# Designing an antibody Fv against an N-acetyltransferase domain-containing protein

Target sequence: MVHLFEGDNMNIEYKETHDFTREQLEELFLSVEWSSGHYPDKLVIAMKNFKTVISAWDGDKLIGMICAMDDGIMNAYVHYLLVNPKYHGLKIGRTLVSMIKEHYKDYLRIAVIAYDKELHFYENCGFEKSKDASPMFITSLWT

Starting Fv, with VH and VL each numbered sequentially: VH: EVQLVQSGAEVKKPGSSVKVSCKASGYTFTSYDMHWVRQAPGQGLEWIGYIAASGSYTKYAQKFQGRVTLTSDKSTSTAYMELSSLRSEDTAVYYCARDDIDDAGMDVWGQGTTVTVSS VL: DIQMTQSPSSLSASVGDRVTITCRASEHIYDFLSWYQQKPGKVPKLLIYNADSLEEGVPSRFSGSGSGTDFTLTISSLQPEDVATYYCQHLWQATATFGQGTRLEIK

The two are predicted to dock like this:
């Protein structure tokens, strides 16, 4: 007989903090195979400098986060949105986006650069795909 | 065509259990959570619980905790709701309804299964 | 459990009227809110998901607004076929609760 976790006793907590250990960030970023996960000391600094960081936790384990830069009044840019794949299906990503949207509800623009496979997800969150603009990069980190 | 087809009506005695099935077709079963909702005669909608698309997680309304078990079988695209220790106030139409794992909305509903609990 | 309170419990309106139904959550649920229409003898039908997104095939006279704890369903110009009971429902933190319903009639 296959047992399902009855009642889903997993308690997902959401926090607005800039303070993370290098190990927490490394584990999360590498769980989604993002190249920034190879730079956990830089990530610790980056998290202190993002204007808004909202994170999801299973106990003491960092399992998801969303990070945004902003100009304080008009424009916000979401750069990281990631959820540990073992925690997919719990609406964590959708929840993080909802929290960011409320945080920036009075701003004139919230922007994200989405991979094509994520377009449906972001459109369901209320984003509209650009008709006539492309992101441009100078980078060595394509993931 | 997207469909949720439920098992037929049940008449049960107090203290017994009922198991309702919900067979999904026309879509990728593992891309949607399955919710169970009931409606007593003349009453509103009442959420019972859900089973995640993966089948790995369930959540139940407090009122039903301990009496309801939700399961699914991915190989047959079928979800099940079992409700035990039945009482007369459990008489209702029971619905399954799917919810996109990335959304908040139950977009397709089964036809309903009438469960009548009487002595 | 989060409680969802709808207002009003029932109302009558004329064809062409603007109708609003409100829903209040007992806790902050962001935009995890949907609206359903149920006609007698029929299964519920999703109208609005994610608080303000119109479900495919639903007439554009229906709209949703709000976030946090206060939400509104609006019918911009009431039609005879809109006679039904309307429910709001949250889906916050993997739980759900329906409001008690609002019965809408044409006078």
């Amino acid at each position: 007989m296959v047992h399902l976790f009855e009642g889903d006793n997993m308690n997902i907590e959401y926090k607005e903090t800039h303070d993370f250990t290098r190990e927490q960030l490394e584990e999360l970023f590498l769980s989604v195979e993002w190249s920034s996960g190879h730079y956990p000391d830089k990530l610790v600094i980056a998290m202190k400098n993002f204007k808004t960081v909202i994170s999801a936790w299973d106990g003491d384990k960092l399992i998801g986060m969303i990070c945004a830069m902003d100009d304080g009044i008009m424009n916000a840019y979401v750069h990281y949105l990631l959820v540990n794949p073992k925690y997919h299906g719990l609406k964590i990503g959708r929840t993080l986006v909802s929290m960011i949207k409320e945080h920036y509800k009075d701003y004139l623009r919230i922007a994200v650069i989405a991979y094509d496979k994520e377009l449906h997800f972001y459109e369901n969150c209320g984003f509209e795909k650009s008709k006539d603009a492309s992101p441009m990069f100078i980078t060595s980190l394509w993931t | 065509e997207v469909q949720l087809v439920q098992s037929g009506a049940e008449v049960k005695k107090p203290g017994s259990s009922v198991k309702v099935s919900c067979k999904a077709s026309g879509y990728t079963f593992t891309s949607y959570d399955m919710h169970w909702v009931r409606q007593a005669p003349g009453q509103g909608l009442e959420w019972i619980g859900y089973i995640a698309a993966s089948g790995s997680y369930t959540k139940y309304a407090q009122k039903f905790q301990g009496r309801v078990t939700l399961t699914s079988d991915k190989s047959t695209s079928t979800a099940y709701m079992e409700l035990s220790s039945l009482r007369s106030e459990d008489t209702a139409v029971y619905y399954c309804a799917r919810d996109d794992i990335d959304d908040a909305g139950m977009d397709v509903w089964g036809q309903g299964t009438t469960v009548t609990v009487s002595s | 459990d989060i409680q969802m309170t709808q207002s009003p419990s029932s109302l009558s309106a004329s064809v062409g009227d603007r109708v609003t139904i409100t829903c209040r959550a007992s806790e902050h649920i962001y935009d995890f809110l949907s609206w359903y229409q149920q006609k007698p003898g029929k299964v519920p039908k999703l109208l609005i998901y994610n608080a303000d997104s119109l479900e495919e095939g639903v007439p554009s006279r229906f709209s949703g607004s709000g976030s946090g704890t206060d939400f509104t369903l609006t019918i911009s110009s009431l039609q005879p076929e809109d006679v039904a009971t309307y429910y709001c429902q949250h889906l916050w933190q993997a739980t759900a609760t329906f409001g008690q319903g609002t019965r809408l009639e044409i006078k």

All structures and outcomes here are computed predictions, with no measured affinities behind them.

## VL p.Tyr30His

The first candidate, VL p.Tyr30His, is predicted to be strongly deleterious relative to the starting design, our initial template. VL Tyr30, in CDR-L1, lies against Ser98, Met99 and Glu102 on a target helix. Histidine is smaller and more polar and may cover that surface poorly, but the complex can no longer be modelled reliably, so this is an inference.

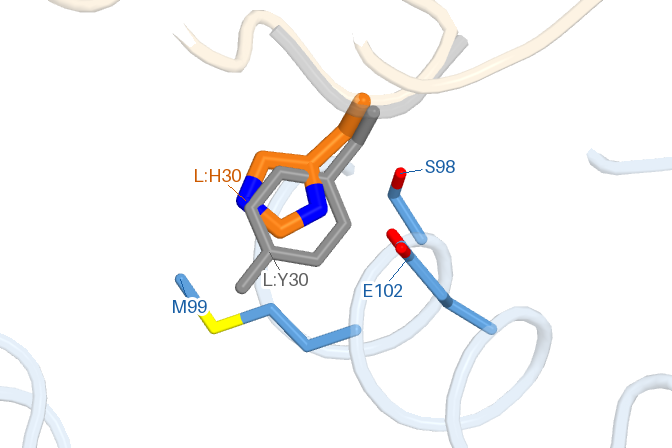
VL p.Tyr30His beside target Ser98, Met99 and Glu102, with the old side chain gray, the new one orange and target residues blue. In every panel, a dashed line is a polar contact in that particular model; the discussion ignores those that don't recur across predictions.

## VL p.Tyr30Met

With VL p.Tyr30Met, the modelled interface deteriorates sharply. Methionine offers a flexible, nonpolar side chain to target Met99, yet no dependable binding mode emerges. Hydrophobicity alone seems a poor substitute for the broad tyrosine ring.

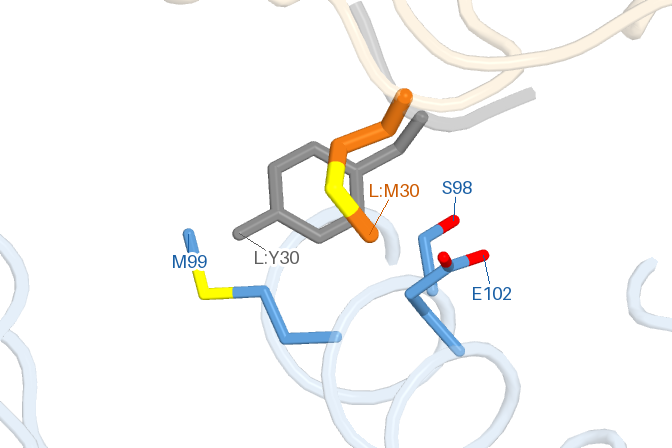
VL p.Tyr30Met with target Ser98, Met99 and Glu102.

## VL p.His28Asp and p.Gln93Asn

Combining VL p.His28Asp and p.Gln93Asn is predicted to impair binding severely. In the template, VL His28 rests on target Glu102 and hydrogen-bonds to it, while VL Gln93, in CDR-L3, only grazes target Ile12 and Tyr14. Aspartate could repel Glu102, but the candidate's placement is uncertain and neither change is tested alone.

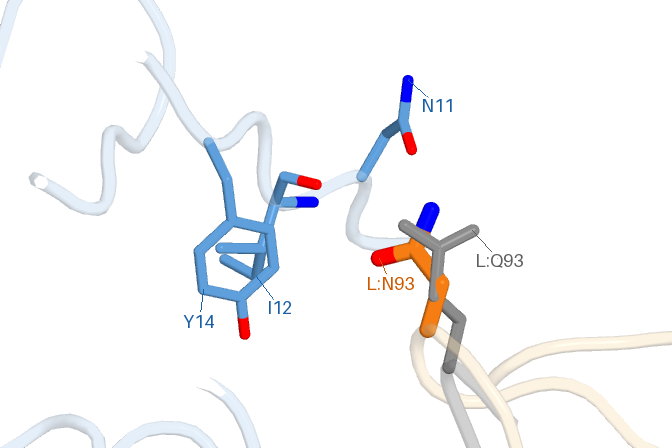
VL p.Gln93Asn near target Asn11, Ile12 and Tyr14.

## VH p.Tyr57Arg and VL p.Tyr30Ser

A large predicted loss follows VH p.Tyr57Arg with VL p.Tyr30Ser. VH Tyr57, in CDR-H2, normally packs against target loop residues Asp8, Met10 and Leu90. This candidate removes aromatic rings from two separate patches and yields no trustworthy complex. Given the earlier results at VL position 30, the serine might suffice to explain the loss.

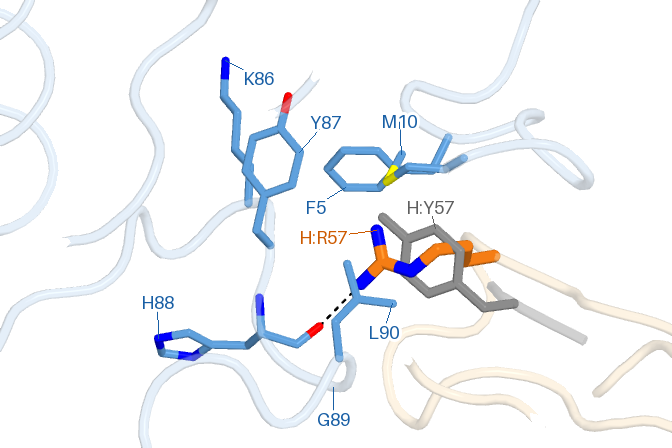
VH p.Tyr57Arg among target residues including Phe5, Met10 and Leu90.

## VH p.Asp100Val and VL p.Leu91Pro

The pair VH p.Asp100Val and VL p.Leu91Pro is predicted to be highly deleterious. Both positions engage target Lys91 in the template: VH Asp100, in CDR-H3, through a backbone hydrogen bond, and VL Leu91, in CDR-L3, through packing. Branched valine and rigid proline could distort these loops, though without a credible docked structure the cause stays open.

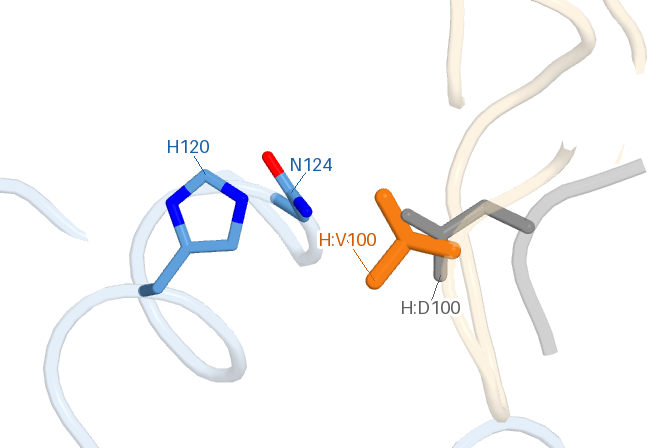
VH p.Asp100Val near target His120 and Asn124.

## VL p.Tyr30Arg

VL p.Tyr30Arg is predicted to impair binding greatly. Arginine could in principle pair with target Glu102, but the model finds no convincing arrangement. Tyrosine's fit along target Ser98 and Met99 apparently matters more than a complementary charge.

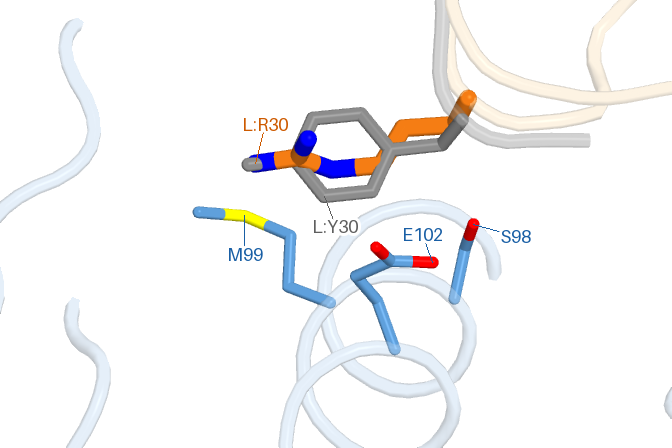
VL p.Tyr30Arg facing target Ser98, Met99 and Glu102.

## VH p.Ile101Gln and VL p.Tyr30Lys

When VH p.Ile101Gln accompanies VL p.Tyr30Lys, the modelled interface deteriorates badly. VH Ile101 hydrogen-bonds to target Lys91 through its backbone, which glutamine could in principle do too. Losing VL Tyr30 is the likelier cause, although the changes are not separated and the resulting geometry is unreliable.

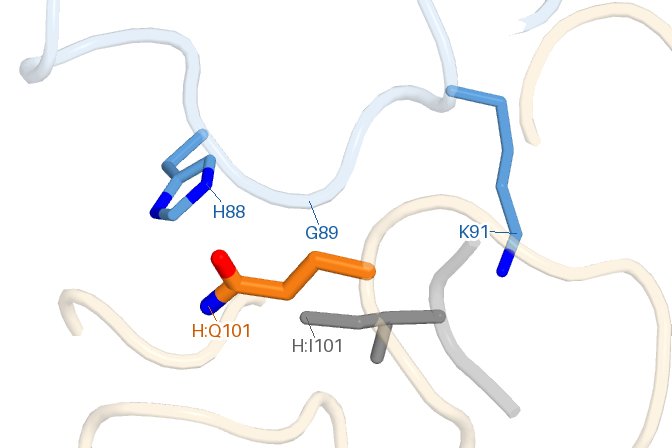
VH p.Ile101Gln beside target His88, Gly89 and Lys91.

## VL p.Asp31Asn and p.Tyr49Phe

Together, VL p.Asp31Asn and p.Tyr49Phe are predicted to be strongly deleterious. VL Asp31 forms salt bridges with target Arg94 and Lys101 and a hydrogen bond with Ser98, whereas framework VL Tyr49 just brushes target Asn124. Neutralizing the aspartate probably costs more than removing the tyrosine hydroxyl, but no well-defined complex remains to check this against. The starting design is still the template.

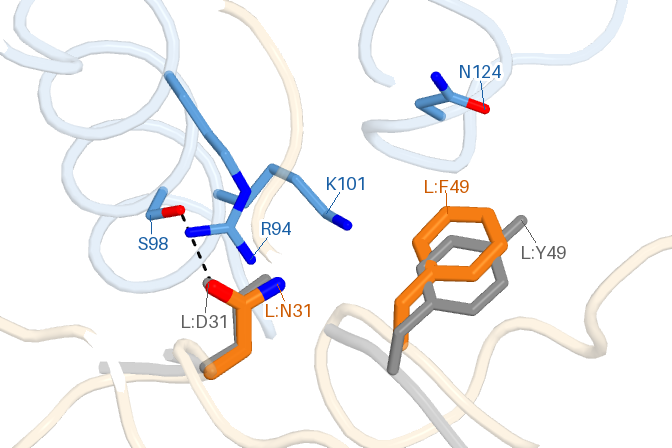
VL p.Asp31Asn and p.Tyr49Phe with target Arg94, Ser98, Lys101 and Asn124.

## VH p.Tyr50Arg and p.Tyr57Ile

With VH p.Tyr50Arg and p.Tyr57Ile, the modelled interface improves. VH Tyr50 hardly reached target Gly89 and Leu90, whereas arginine, a long hydrogen-bond donor, engages the Gly89 backbone. VH Ile57 keeps the packing on target Leu90 but gives up Asp8 and Met10.

The surrounding contacts rearrange too. VH Lys59 gains a hydrogen bond to the target Met10 backbone, while VH Ile51 and Thr71 leave target Leu4 and VH Thr58 loses its bond to the target Phe5 backbone. The new bonds may outweigh those losses, and both changes enter the template.

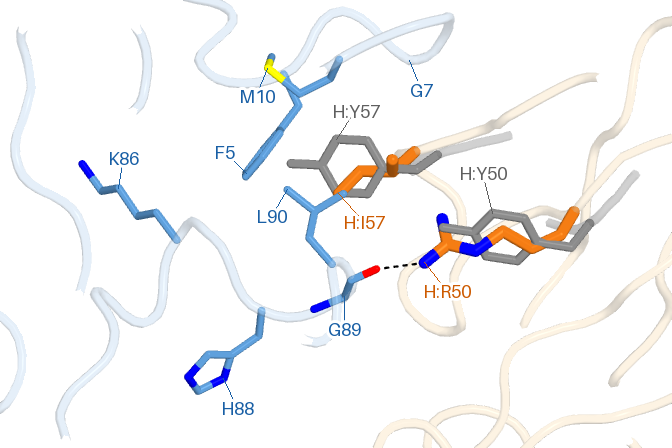
VH p.Tyr50Arg and p.Tyr57Ile near target Phe5, Met10, Gly89 and Leu90.

## VL p.Tyr30Lys and p.Phe32Arg

On this new template, VL p.Tyr30Lys with p.Phe32Arg is predicted to impair binding severely. Besides removing the tyrosine from the target helix, it replaces VL Phe32, which lies against target Lys91, Arg94 and Thr95. Arginine there would face like charges, a plausible added penalty, although the candidate cannot be docked with confidence.

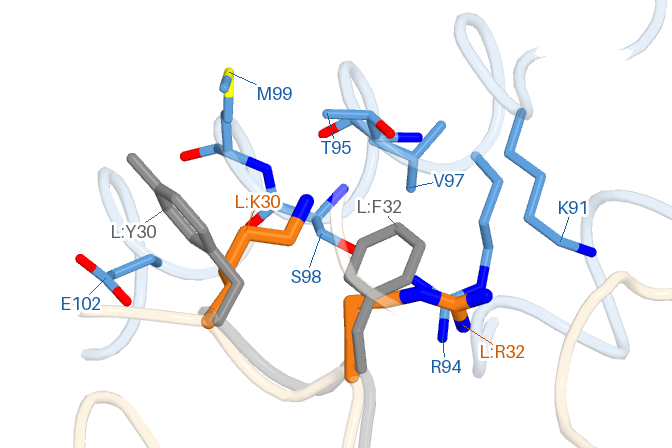
VL p.Tyr30Lys and p.Phe32Arg, overlaid on the template's pose, with target residues including Lys91, Arg94, Met99 and Glu102.

## VH p.Ile57Leu and p.Thr58Val

VH p.Ile57Leu plus p.Thr58Val is predicted to be deleterious. VH Leu57 still packs against target Leu90. VH Thr58 only skimmed target Gly7 and Asp8, and the valine adds a backbone-to-backbone hydrogen bond with Asp8. These contacts do not explain the decline.

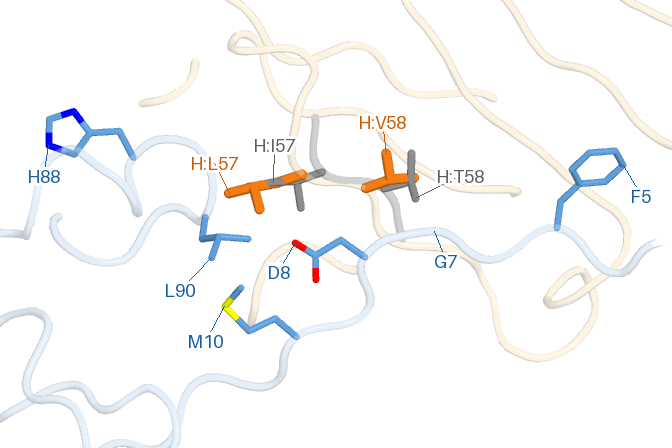
VH p.Ile57Leu and p.Thr58Val near target Gly7, Asp8, Met10 and Leu90.

## VH p.Ile57Tyr and VL p.Gln93Arg

The modelled interface deteriorates with VH p.Ile57Tyr and VL p.Gln93Arg. VL Arg93 preserves the hydrogen bond that glutamine now makes to the target Ile12 backbone. The restored VH Tyr57 packs on target Leu90 and bonds to the Gly89 backbone, but the Fv shifts.

VH Arg50 loses its own bond to Gly89 and ends up near the like-charged target Lys91. VH Lys59 releases target Met10, and VH Asp99 loses its salt bridge to Lys91. New contacts from VH Asp100 to target Asn124 and VH Asp103 to Lys91 apparently fail to compensate. Tyrosine may compete with Arg50 for the same loop, though the VL change could also contribute.

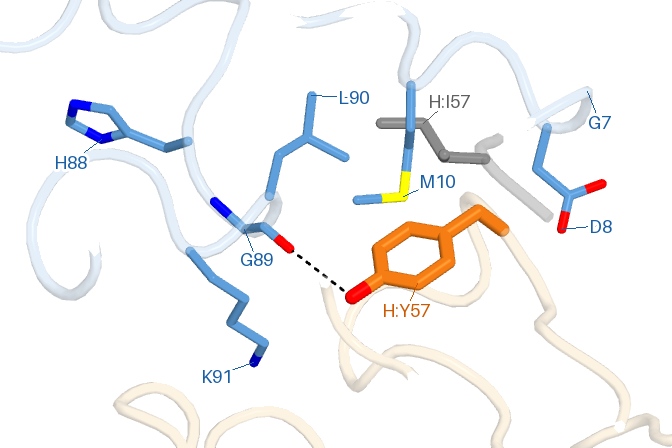
VH p.Ile57Tyr beside target Met10, Gly89, Leu90 and Lys91.

## VL p.Phe32Met

On its own, VL p.Phe32Met is predicted to be beneficial. Methionine retains the packing on target Arg94 and Thr95 and trades Lys91 for Ser98. Meanwhile, VL Tyr49 settles against target Asn124 and VL Ala94 against Lys91. A slimmer, flexible side chain may let the light chain seat better on the helix. This change is carried forward.

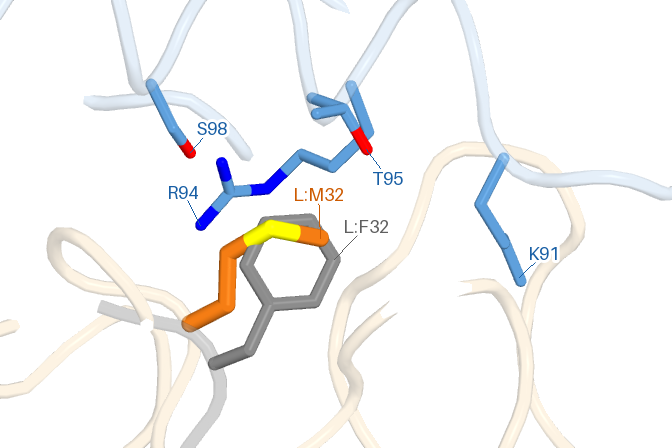
VL p.Phe32Met with target Lys91, Arg94, Thr95 and Ser98.

## VH p.Asp99Glu and VL p.Leu91Asp

The combination of VH p.Asp99Glu and VL p.Leu91Asp is predicted to improve binding. VH Glu99 maintains the salt bridge to target Lys91 with a longer side chain. VL Leu91 had only slight contact with that lysine in the template, whereas aspartate forms salt bridges to both target Lys91 and Arg94.

In exchange, VH Asp33 loses its salt bridge and VH Asp100 its backbone hydrogen bond to Lys91. A carboxylate shared between the basic residues is an attractive explanation for the gain, but neither change is isolated. Both join the template.

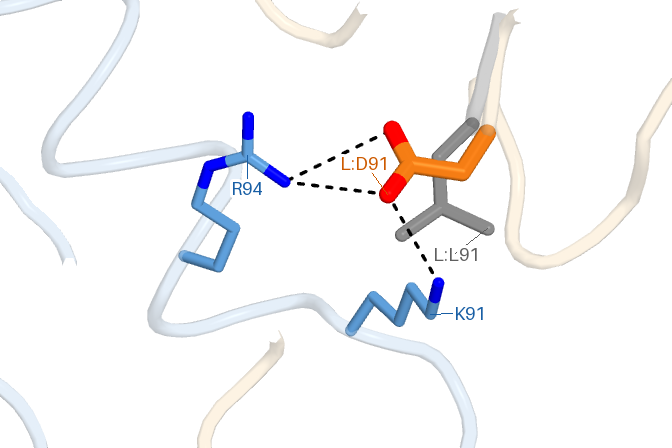
VL p.Leu91Asp beside target Lys91 and Arg94.

## VL p.Tyr30Ala and p.Asp91Asn

VL p.Tyr30Ala with p.Asp91Asn is predicted to be strongly deleterious. VL Ala30 still touches target Ser98 and Met99 but falls short of Glu102. Neutral VL Asn91 loses the salt bridges and makes no stable target contact, and VL Tyr49 leaves target Asn124. Target Lys91 picks up a salt bridge from VH Asp33 and backbone bonds from VH Asp100 and Ile101, which seem insufficient to offset the lost ring and charge. The template is retained.

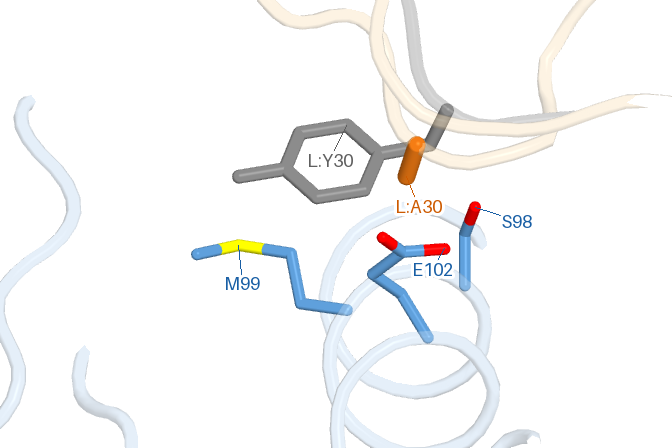
VL p.Tyr30Ala with target Ser98, Met99 and Glu102.

## The resulting design

The best design carries VH p.Tyr50Arg, p.Tyr57Ile and p.Asp99Glu, with VL p.Phe32Met and p.Leu91Asp. Its interface is modelled with confidence, and it is predicted to be far better than the starting design.

Final sequences: VH: EVQLVQSGAEVKKPGSSVKVSCKASGYTFTSYDMHWVRQAPGQGLEWIGRIAASGSITKYAQKFQGRVTLTSDKSTSTAYMELSSLRSEDTAVYYCAREDIDDAGMDVWGQGTTVTVSS VL: DIQMTQSPSSLSASVGDRVTITCRASEHIYDMLSWYQQKPGKVPKLLIYNADSLEEGVPSRFSGSGSGTDFTLTISSLQPEDVATYYCQHDWQATATFGQGTRLEIK

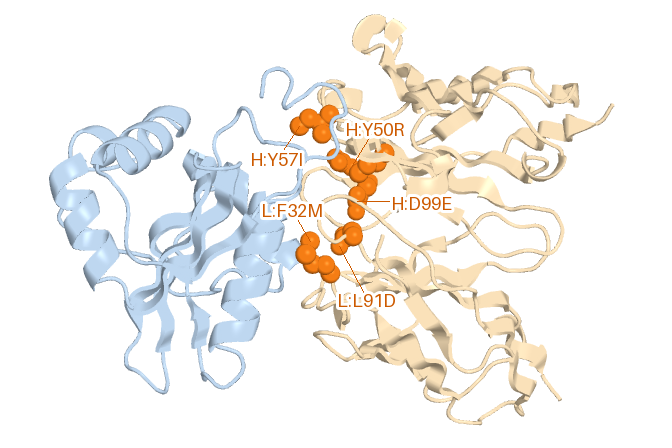
The whole final complex, with the target pale blue, the binder pale orange and side chains that differ from the start as orange spheres.

## What this target wants from a binder

The predictions favor acidic side chains facing the target's basic patch: VH Glu99 at Lys91, VL Asp91 between Lys91 and Arg94, and VL Asp31 at Arg94 and Lys101. Along the helix, they favor tyrosine at VL position 30 and flexible, nonpolar methionine at 32, with VL His28 bonding to target Glu102 and VL Trp92 covering target Thr95 and Met99.

At the target loops, the preferred arrangement has VH Ile57 against Phe5 and Leu90, with long donors, VH Arg50 and Lys59, reaching the Gly89 and Met10 backbones.

The clearest thing to avoid is replacing VL Tyr30, since every candidate that does so fares far worse in the models. More tentatively, because the evidence comes from paired changes, the predictions argue against neutralizing VL Asp31 or Asp91, placing an acid at VL position 28 or a positive charge at 32, putting proline at VL position 91, and restoring VH Tyr57 beside VH Arg50.